The target is holo-[acyl-carrier-protein] synthase from Negativicutes.

Target sequence: MIFGTGIDIVETNRIKKAIQHRQFVARVFTPREQEYCESRHVQRVQSYAARFAGKEAVAKAFGTGFSGGTFQDIEILPDVKGCPKVRLCGSFAAMAVETGVTQIYLSLTHTREYAAAQVILWRGDNNESGNSGANA

Starting nanobody, numbered sequentially along the chain: QLQLVESGGGLVQPGGSLRLSCEASGFTISNSIIGWYRQAPGKQRELVAYITEGDRTRYADSVKGRFTISRDNAKNTVYLQMNSLRPEDTAIYYCAKFGITDYNTIARYWGKGTPVTVSS

The two are predicted to dock like this:
């Protein structure tokens, strides 16, 4: 079942200004996210903005904001097909444990002026029937 | 092959103590969130406690102050020390691993469980 949903939209100009500050970038984005975004050349700012919106959308979907966790606890990187994937660690991984969330669906989009993200948190019964070792 | 084996359950009188062990094989517990759950007859499985890769711990309100979760990375084992046991703690206790390396999925891998009975 759906546990929560989140959506966020951010102005790309706000992110363009914010990422000029090294402390902001280091606080918000993981080293791997920074490597990816810096490689995007023309789309550098949009890539940062989309990830910022994605992290906000994840936090909204859990219903906690960032009161218990940091932006670094949410990592958003593309797979080999370029689809955005989200990985939780730290306090957000712990929130997923507590809430029973088993799957995260993420969509990112942007225009010249805005980046937006939508998140759906799915609470499923993955491995609900007991299993000795893997789901054999 | 990923495996979790619980042990240390048994019969204990109210007010007594038990220490449960969860030995992992096929993965390293230092990179995972490990949780203890319990399921009483006719009830849903509930989270009791968990420990993160950074050794941060959380407990259900019903067990705070009585139960302690800990980890021994050298033995690849997670423990649940249960003190001041009550009849309502009677359940099958399971440990679970959460998939920390998976993107978009927080998979849960369960052990077979170890029964705990608290009765006079």
């Amino acid at each position: 079942m759906i546990f929560g949903t989140g959506i966020d939209i951010v102005e790309t100009n706000r992110i363009k200004k914010a990422i000029q500050h090294r402390q902001f970038v280091a606080r918000v984005f993981t080293p791997r996210e920074q490597e990816y975004c810096e490689s995007r050349h023309v789309q550098r700012v949009q890539s940062y903005a989309a990830r910022f919106a994605g992290k906000e959308a994840v936090a909204k979907a859990f219903g906690t904001g960032f009161s218990g966790g940091t932006f670094q606890d949410i990592e958003i990187l593309p797979d080999v097909k370029g689809c955005p994937k989200v990985r939780l660690c730290g306090s957000f991984a712990a929130m997923a444990v507590e809430t029973g969330v088993t799957q995260i669906y993420l969509s990112l989009t942007h225009t010249r002026e805005y980046a937006a993200a939508q998140v759906i948190l799915w609470r499923g019964d993955n491995n609900e029937s007991g299993n000795s070792g893997a789901n054999a | 092959q990923l495996q979790l084996v619980e042990s240390g359950g048994g019969l204990v009188q109210p007010g007594g103590s038990l220490r449960l062990s969860c030995e992992a094989s096929g993965f390293t517990i230092s990179n995972s969130i490990i949780g203890w759950y319990r399921q009483a007859p006719g009830k849903q499985r509930e989270l009791v406690a968990y420990i993160t890769e950074g050794d941060r711990t959380r407990y259900a309100d019903s067990v705070k102050g009585r139960f302690t979760i800990s980890r021994d990375n050298a033995k690849n084992t997670v423990y649940l020390q249960m003190n001041s046991l009550r009849p309502e703690d009677t359940a099958i206790y399971y440990c679970a691993k959460f998939g920390i390396t998976d993107y978009n999925t927080i998979a849960r891998y369960w052990g077979k469980g170890t029964p705990v009975t608290v009765s006079s």

Every structure and outcome here is computed rather than measured, with each effect resting on how a structure prediction model scores the interface.

The first mutant combines Arg56Tyr in the nanobody's CDR2 loop with Tyr103His in CDR3. Arg56 hydrogen-bonds to the target's Ser91, while Tyr103 hydrogen-bonds to target Arg32 and Glu75 and lies against the strand formed by Lys85, Val86 and Arg87. The mutant scores below the starting design. The model cannot place it reliably, so the loss of those contacts is only a possible explanation.

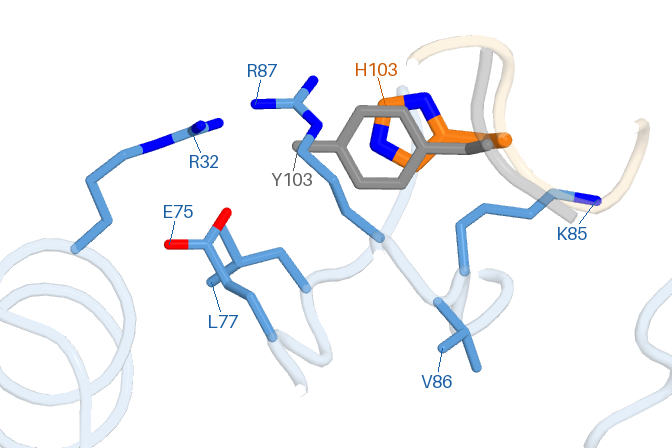
Tyr103His, with the old side chain in gray, the new one in orange, and target residues including Arg32, Glu75 and Arg87 in blue. In every panel, a dashed line is a polar contact in that particular model; a bond that most other predictions lack is treated as absent in the text.

Next come Arg58Tyr, which replaces a CDR2 residue salt-bridged to the target's Glu98, and Tyr103Glu, which removes the same ring from the target strand. By the model, this pair is less likely to bind than the starting design. No dependable pose emerges, and either mutation could be responsible.

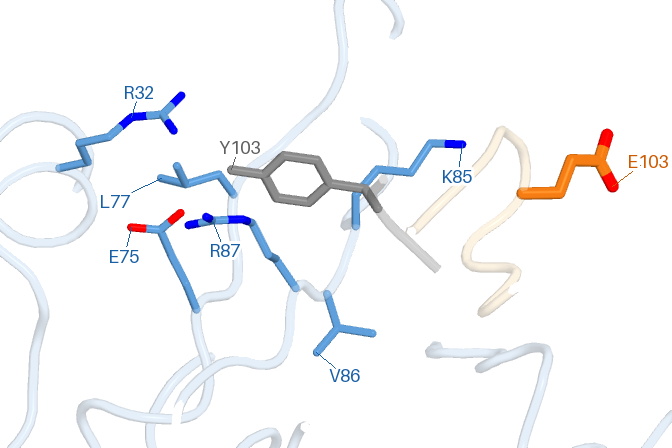
Tyr103Glu, overlaid on the earlier design's pose, near target Arg32, Glu75, Lys85 and Arg87.

Tyr103Asp changes that tyrosine again, this time with Arg108Tyr. Arg108, in CDR3, hydrogen-bonds to the backbone of target Ala96 and Val101 and rests on Gly100. The result scores below the starting design, which stays in place. With the binding geometry uncertain, contacts cannot explain the drop.

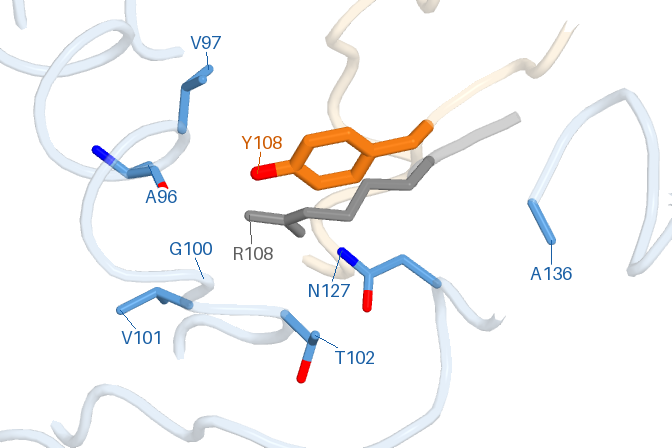
Arg108Tyr with target Ala96, Gly100 and Val101.

Ile100Phe and Asn104Ser both fall in CDR3. Ile100 only grazes the target's Arg87, whereas Asn104 packs against target Lys85 and pairs backbone to backbone with Val86 and Ile104. This mutant scores far above the starting design and becomes the best design so far.

Phe100 reaches Ala93 and Val97 on a target helix. Ser104 keeps the backbone pairing and adds hydrogen bonds with target Gln103 and the backbone of Ile104. Elsewhere, the nanobody's Arg45 picks up target Asn126 and Glu128, while its Arg108 loses the bonds to Ala96 and Val101. The ring plausibly covers a hydrophobic patch while the small serine fits closely between target strands, though their contributions cannot be separated here.

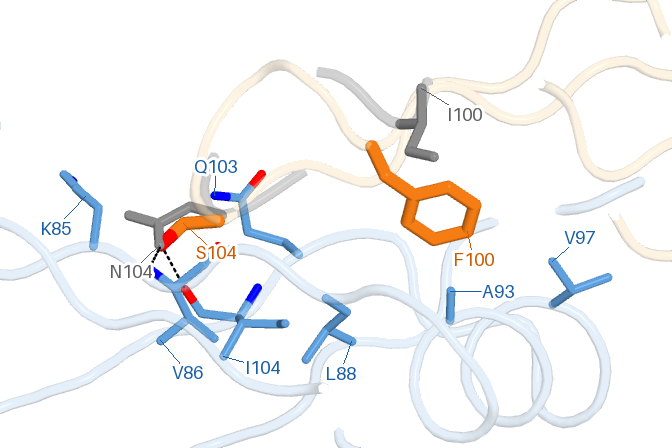
Asn104Ser and Ile100Phe with target Val86, Ala93, Val97 and Ile104.

On that background come Glu53Pro, Tyr103Gln and Thr105Gly. Glu53 in CDR2 has no lasting contact, Tyr103 still spans target Arg32, Glu75 and the strand, and Thr105 hydrogen-bonds to target Gln103. The model finds this mutant more likely to bind than the best design so far, and all three mutations carry forward.

Pro53 makes no stable contact either, and the nanobody's Gln103 and Gly105 only brush the target. Their neighbors gain packing, however: Asp102 against target Arg87, and Ser104 against target Ile104 in place of Lys85. The loop may be settling differently, and the tyrosine is evidently dispensable in this setting.

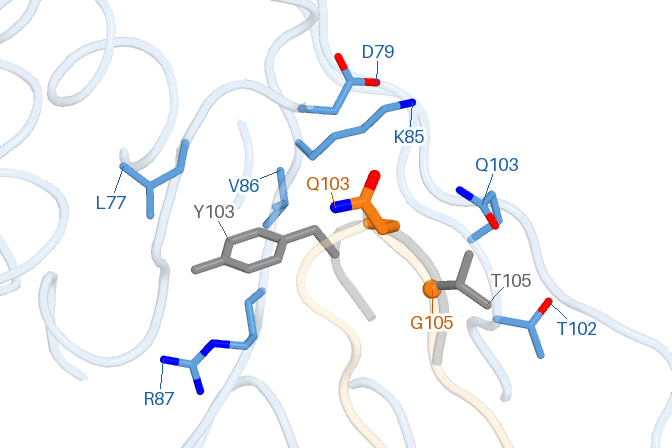
Tyr103Gln and Thr105Gly with target Asp79, Lys85, Val86, Thr102 and Gln103.

Arg58Gly, Asp102Glu and Gly105Leu follow. Arg58 forms its salt bridge with target Glu98, Asp102 forms one with target Arg32 and leans on Arg87, and Gly105 skims target Val86, Thr102 and Gln103. The combination scores far below the best design so far and has no trustworthy pose. One possibility is that leucine crowds the loop beside its backbone pairing.

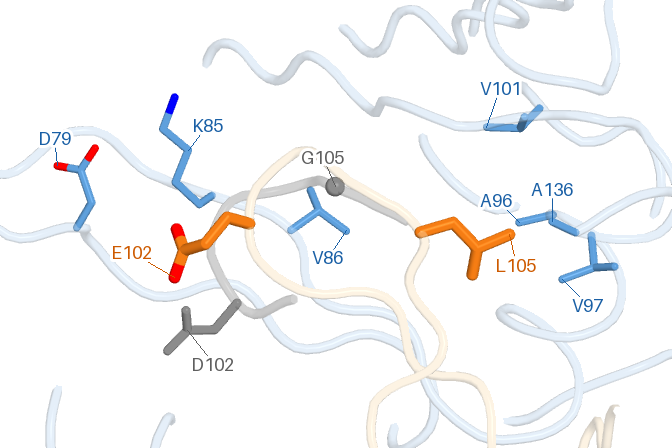
Asp102Glu and Gly105Leu with target residues including Asp79, Lys85, Val86 and Val101.

Arg58Gly is then paired with Ala107Leu, removing the bridge to target Glu98 and enlarging a CDR3 residue that has no consistent partner. This mutant scores above the best design so far, and both mutations are kept. Neither new residue holds on to the target, but the nanobody's Arg56 takes over the salt bridge with Glu98. That handover may be why Arg58 can go, though it does not clearly explain the gain. It also suggests that the previous drop involved Asp102Glu or Gly105Leu.

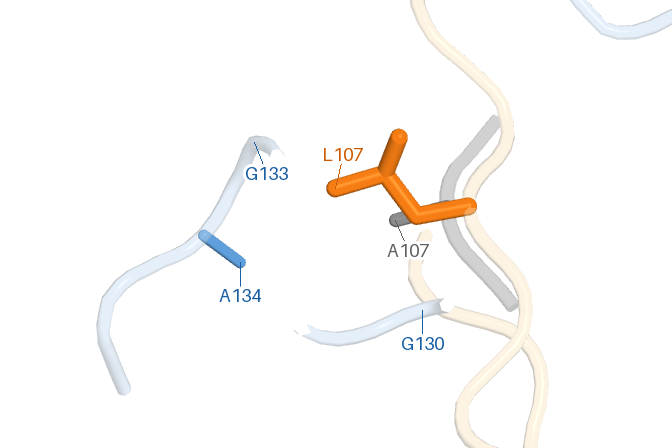
Ala107Leu with target Gly130, Gly133 and Ala134.

The next mutant carries Tyr50Ile, Phe100Tyr and Ser104Gly. Tyr50 in CDR2 lies against target Val97 and hydrogen-bonds to Glu98, Phe100 now sits on target Leu88 and Ala93, and Ser104 bonds to the target strands. Binding is far less likely, by the model, than for the best design so far. The pose is unresolved, and with all three sites altered, no single mutation can be blamed.

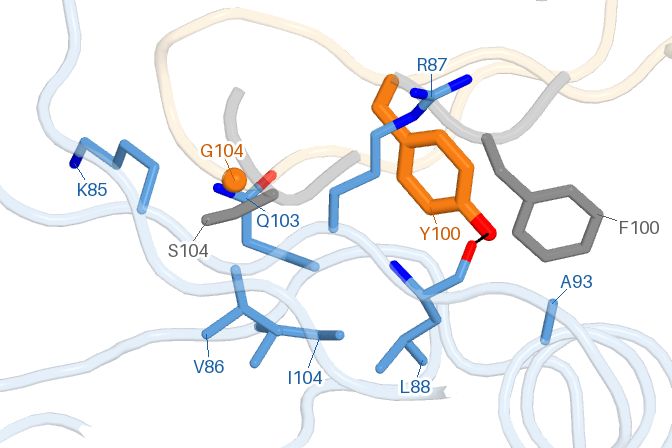
Phe100Tyr and Ser104Gly with target Val86, Leu88, Ala93 and Ile104.

Arg56Tyr returns alongside Ser104Asn, a reversion to the starting residue. Arg56 touches target Ala94 as well as bridging to Glu98, and the Ser104 hydroxyl bonds to the backbone of target Val86 and Ile104. The pair scores far below the best design so far. Tyr56 finds no stable partner, while Asn104 reaches the backbone of target Pro84 but lacks the backbone-to-backbone bond with Val86. Both the missing salt bridge and the looser pairing could contribute.

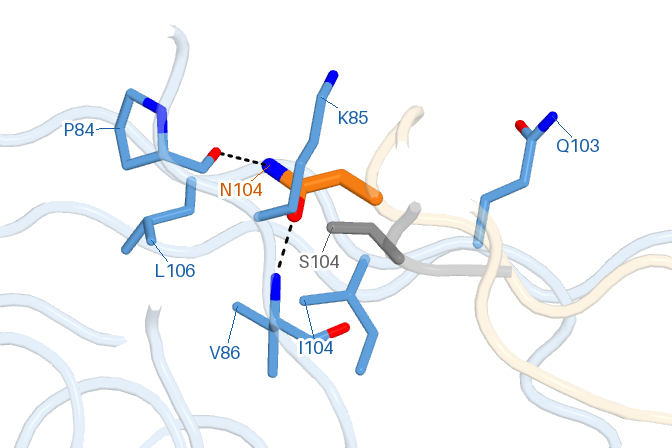
Ser104Asn with target Pro84, Lys85, Val86 and Ile104.

Ile33Val shortens a CDR1 side chain resting on target Ala93 and Val97, and Tyr109Thr removes a CDR3 ring lying against Asn131 and Ala134 in the target's tail. The model rates this mutant far less likely to bind than the best design so far. Val33 hardly reaches the helix, and Thr109 hydrogen-bonds to target Ser129. The pose shifts, and the nanobody's Ser104 loses its backbone pairing with target Val86, so one or both larger residues may help hold the alignment.

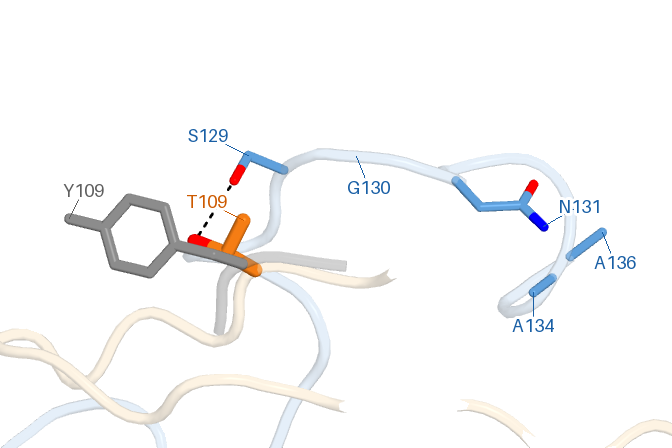
Tyr109Thr with target Ser129, Asn131 and Ala134.

Thr101Gln and Ser104Phe replace a CDR3 threonine that lightly touches target Val86 and Arg87 and the serine bonded to the strands. Together they score far below the best design so far. No convincing complex is predicted, but phenylalanine lacks the hydroxyl and is probably too bulky for serine's place.

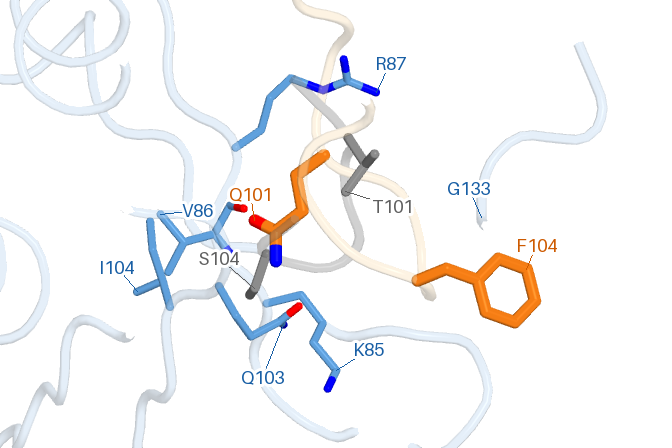
Ser104Phe and Thr101Gln, overlaid on the earlier design's pose, with target Val86, Arg87 and Ile104.

Arg56Ser comes with Gln103Asp. Arg56 is the partner of target Glu98, while the nanobody's Gln103 makes only glancing contacts, including with target Asp79 and Lys85. This mutant scores below the best design so far. Ser56 loses touch with the target, and the backbone of Asp103 hydrogen-bonds to target Gln103. The nanobody's Asp102 gains a salt bridge to target Arg32 but also approaches the negative Glu75. That repulsion and the lost Glu98 bridge may outweigh the gains.

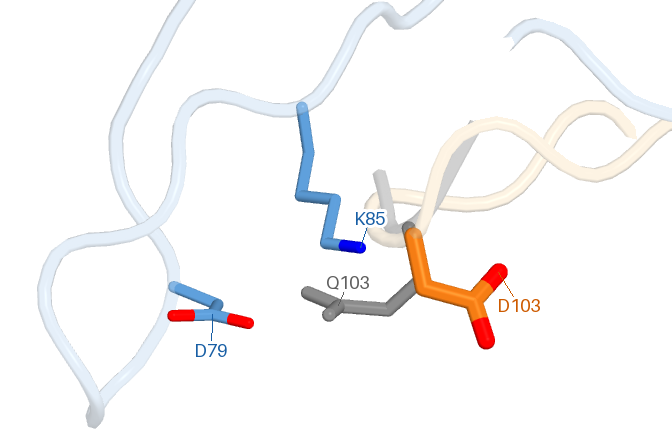
Gln103Asp with target Asp79 and Lys85.

Asp102Glu, Ser104Gly and Leu107Lys all lie in CDR3. Asp102 forms a salt bridge with target Arg87, Ser104 bonds to the strands, and Leu107 has no regular contact. By the model, the mutant is far less likely to bind than the best design so far. Glu102 bridges to both Arg32 and Arg87 on the target, Lys107 stays free, and the nanobody's Tyr109 leaves target Asn131. Gly104 preserves the backbone pairing but loses serine's side-chain bonds and packing, which suggests that backbone pairing alone may not be enough.

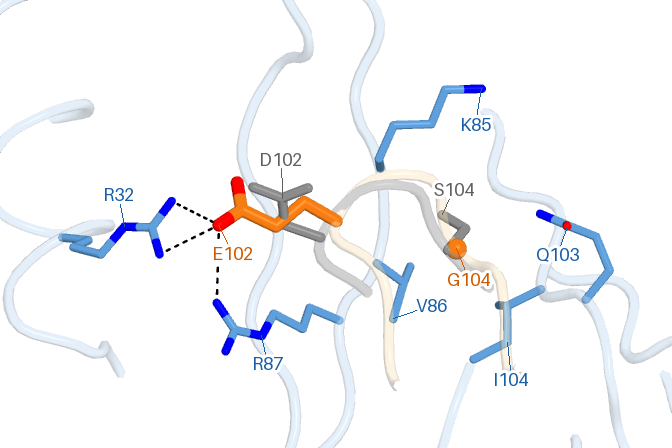
Ser104Gly and Asp102Glu with target Arg32, Val86, Arg87 and Ile104.

Another mutant combines Ile33Leu, Phe98Ser and Ser104Asp. Ile33 and the CDR3 residue Phe98 both press against target Val97, while Ser104 sits at the strands. It scores far below the best design so far, and its placement is uncertain. Less hydrophobic cover on the helix and a negative charge near backbone carbonyls are both plausible costs.

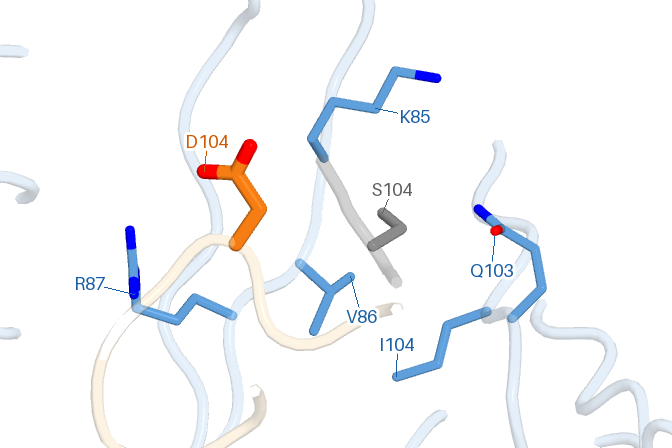
Ser104Asp, overlaid on the earlier design's pose, with target Lys85, Val86 and Ile104.

Ile33Pro, Tyr50Phe and Phe100Tyr alter residues that between them cover target Leu88, Ala93, Val97 and Glu98. The model makes binding far less likely than for the best design so far and offers no firm pose. Phenylalanine cannot make Tyr50's hydroxyl bond to target Glu98, proline may distort CDR1, and a hydroxyl at position 100 may suit its nonpolar surroundings poorly.

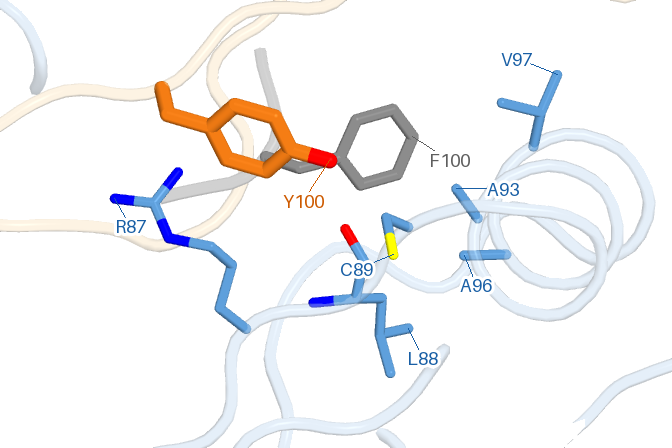
Phe100Tyr, overlaid on the earlier design's pose, with target Leu88, Ala93 and Val97.

Phe98Trp and Ser104Leu enlarge the ring on target Val97 and the side chain bonded to target Val86 and Ile104. The mutant scores far below the best design so far. Crowding at either site is a reasonable guess, although there is no reliable structure to check it against.

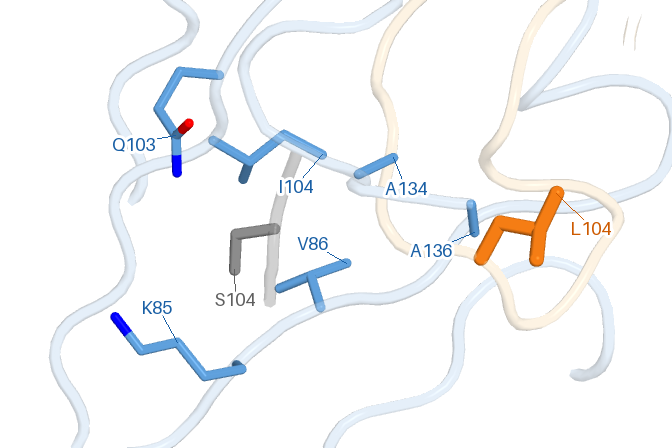
Ser104Leu, overlaid on the earlier design's pose, with target Val86, Gln103 and Ile104.

Arg56His and Arg108Thr replace the arginine bridging to target Glu98 and another that now only skirts target Thr102 and the tail. This pair is far less likely to bind, by the model, than the best design so far. Its pose is unclear, but a shorter, mostly neutral histidine would probably not sustain the salt bridge.

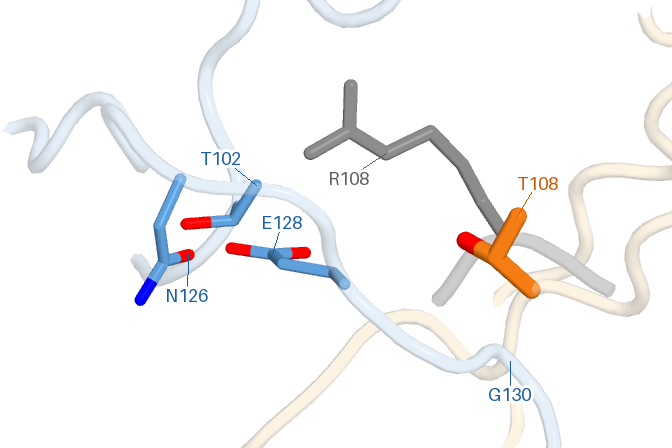
Arg108Thr, overlaid on the earlier design's pose, with target Thr102, Asn126, Glu128 and Gly130.

The best design overall carries Glu53Pro, Arg58Gly, Ile100Phe, Tyr103Gln, Asn104Ser, Thr105Gly and Ala107Leu. It scores far above the starting design, and its interface is predicted with confidence.

Final sequence: QLQLVESGGGLVQPGGSLRLSCEASGFTISNSIIGWYRQAPGKQRELVAYITPGDRTGYADSVKGRFTISRDNAKNTVYLQMNSLRPEDTAIYYCAKFGFTDQSGILRYWGKGTPVTVSS

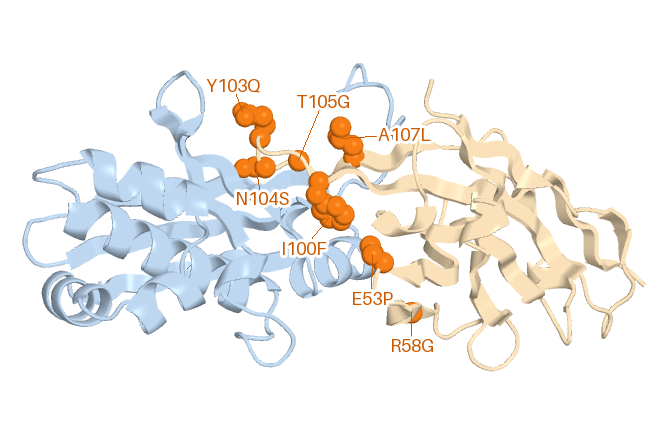
The final complex, with the target in pale blue, the nanobody in pale orange, and side chains that differ from the start as orange spheres.

The predictions favor a binder that pairs CDR3 with the target's strands and covers the nearby helix. At the strands, they favor serine at binder position 104, small and able to hydrogen-bond to the backbone of target Val86 and Ile104. The binder's Ile106, never varied, extends the pairing to target Thr102, and its Asp102 supplies a negative charge for target Arg87.

Around target Leu88, Ala93 and Val97, the favored binder surface is hydrophobic and largely aromatic: Ile33, Leu47, Tyr50, Phe98 and Phe100. Target Glu98 is met by the Tyr50 hydroxyl and a CDR2 arginine, at position 56 once Arg58 is gone. The binder's Tyr109 and Arg45 add contacts with the target's tail.

The predictions argue against leaving target Glu98 without a positive partner, reshaping the residues over the helix, or replacing the binder's Ser104 with glycine or a larger or charged residue. Every mutant combines several mutations, so these preferences are inferences from the overall pattern, best supported at the repeatedly varied binder positions 56 and 104.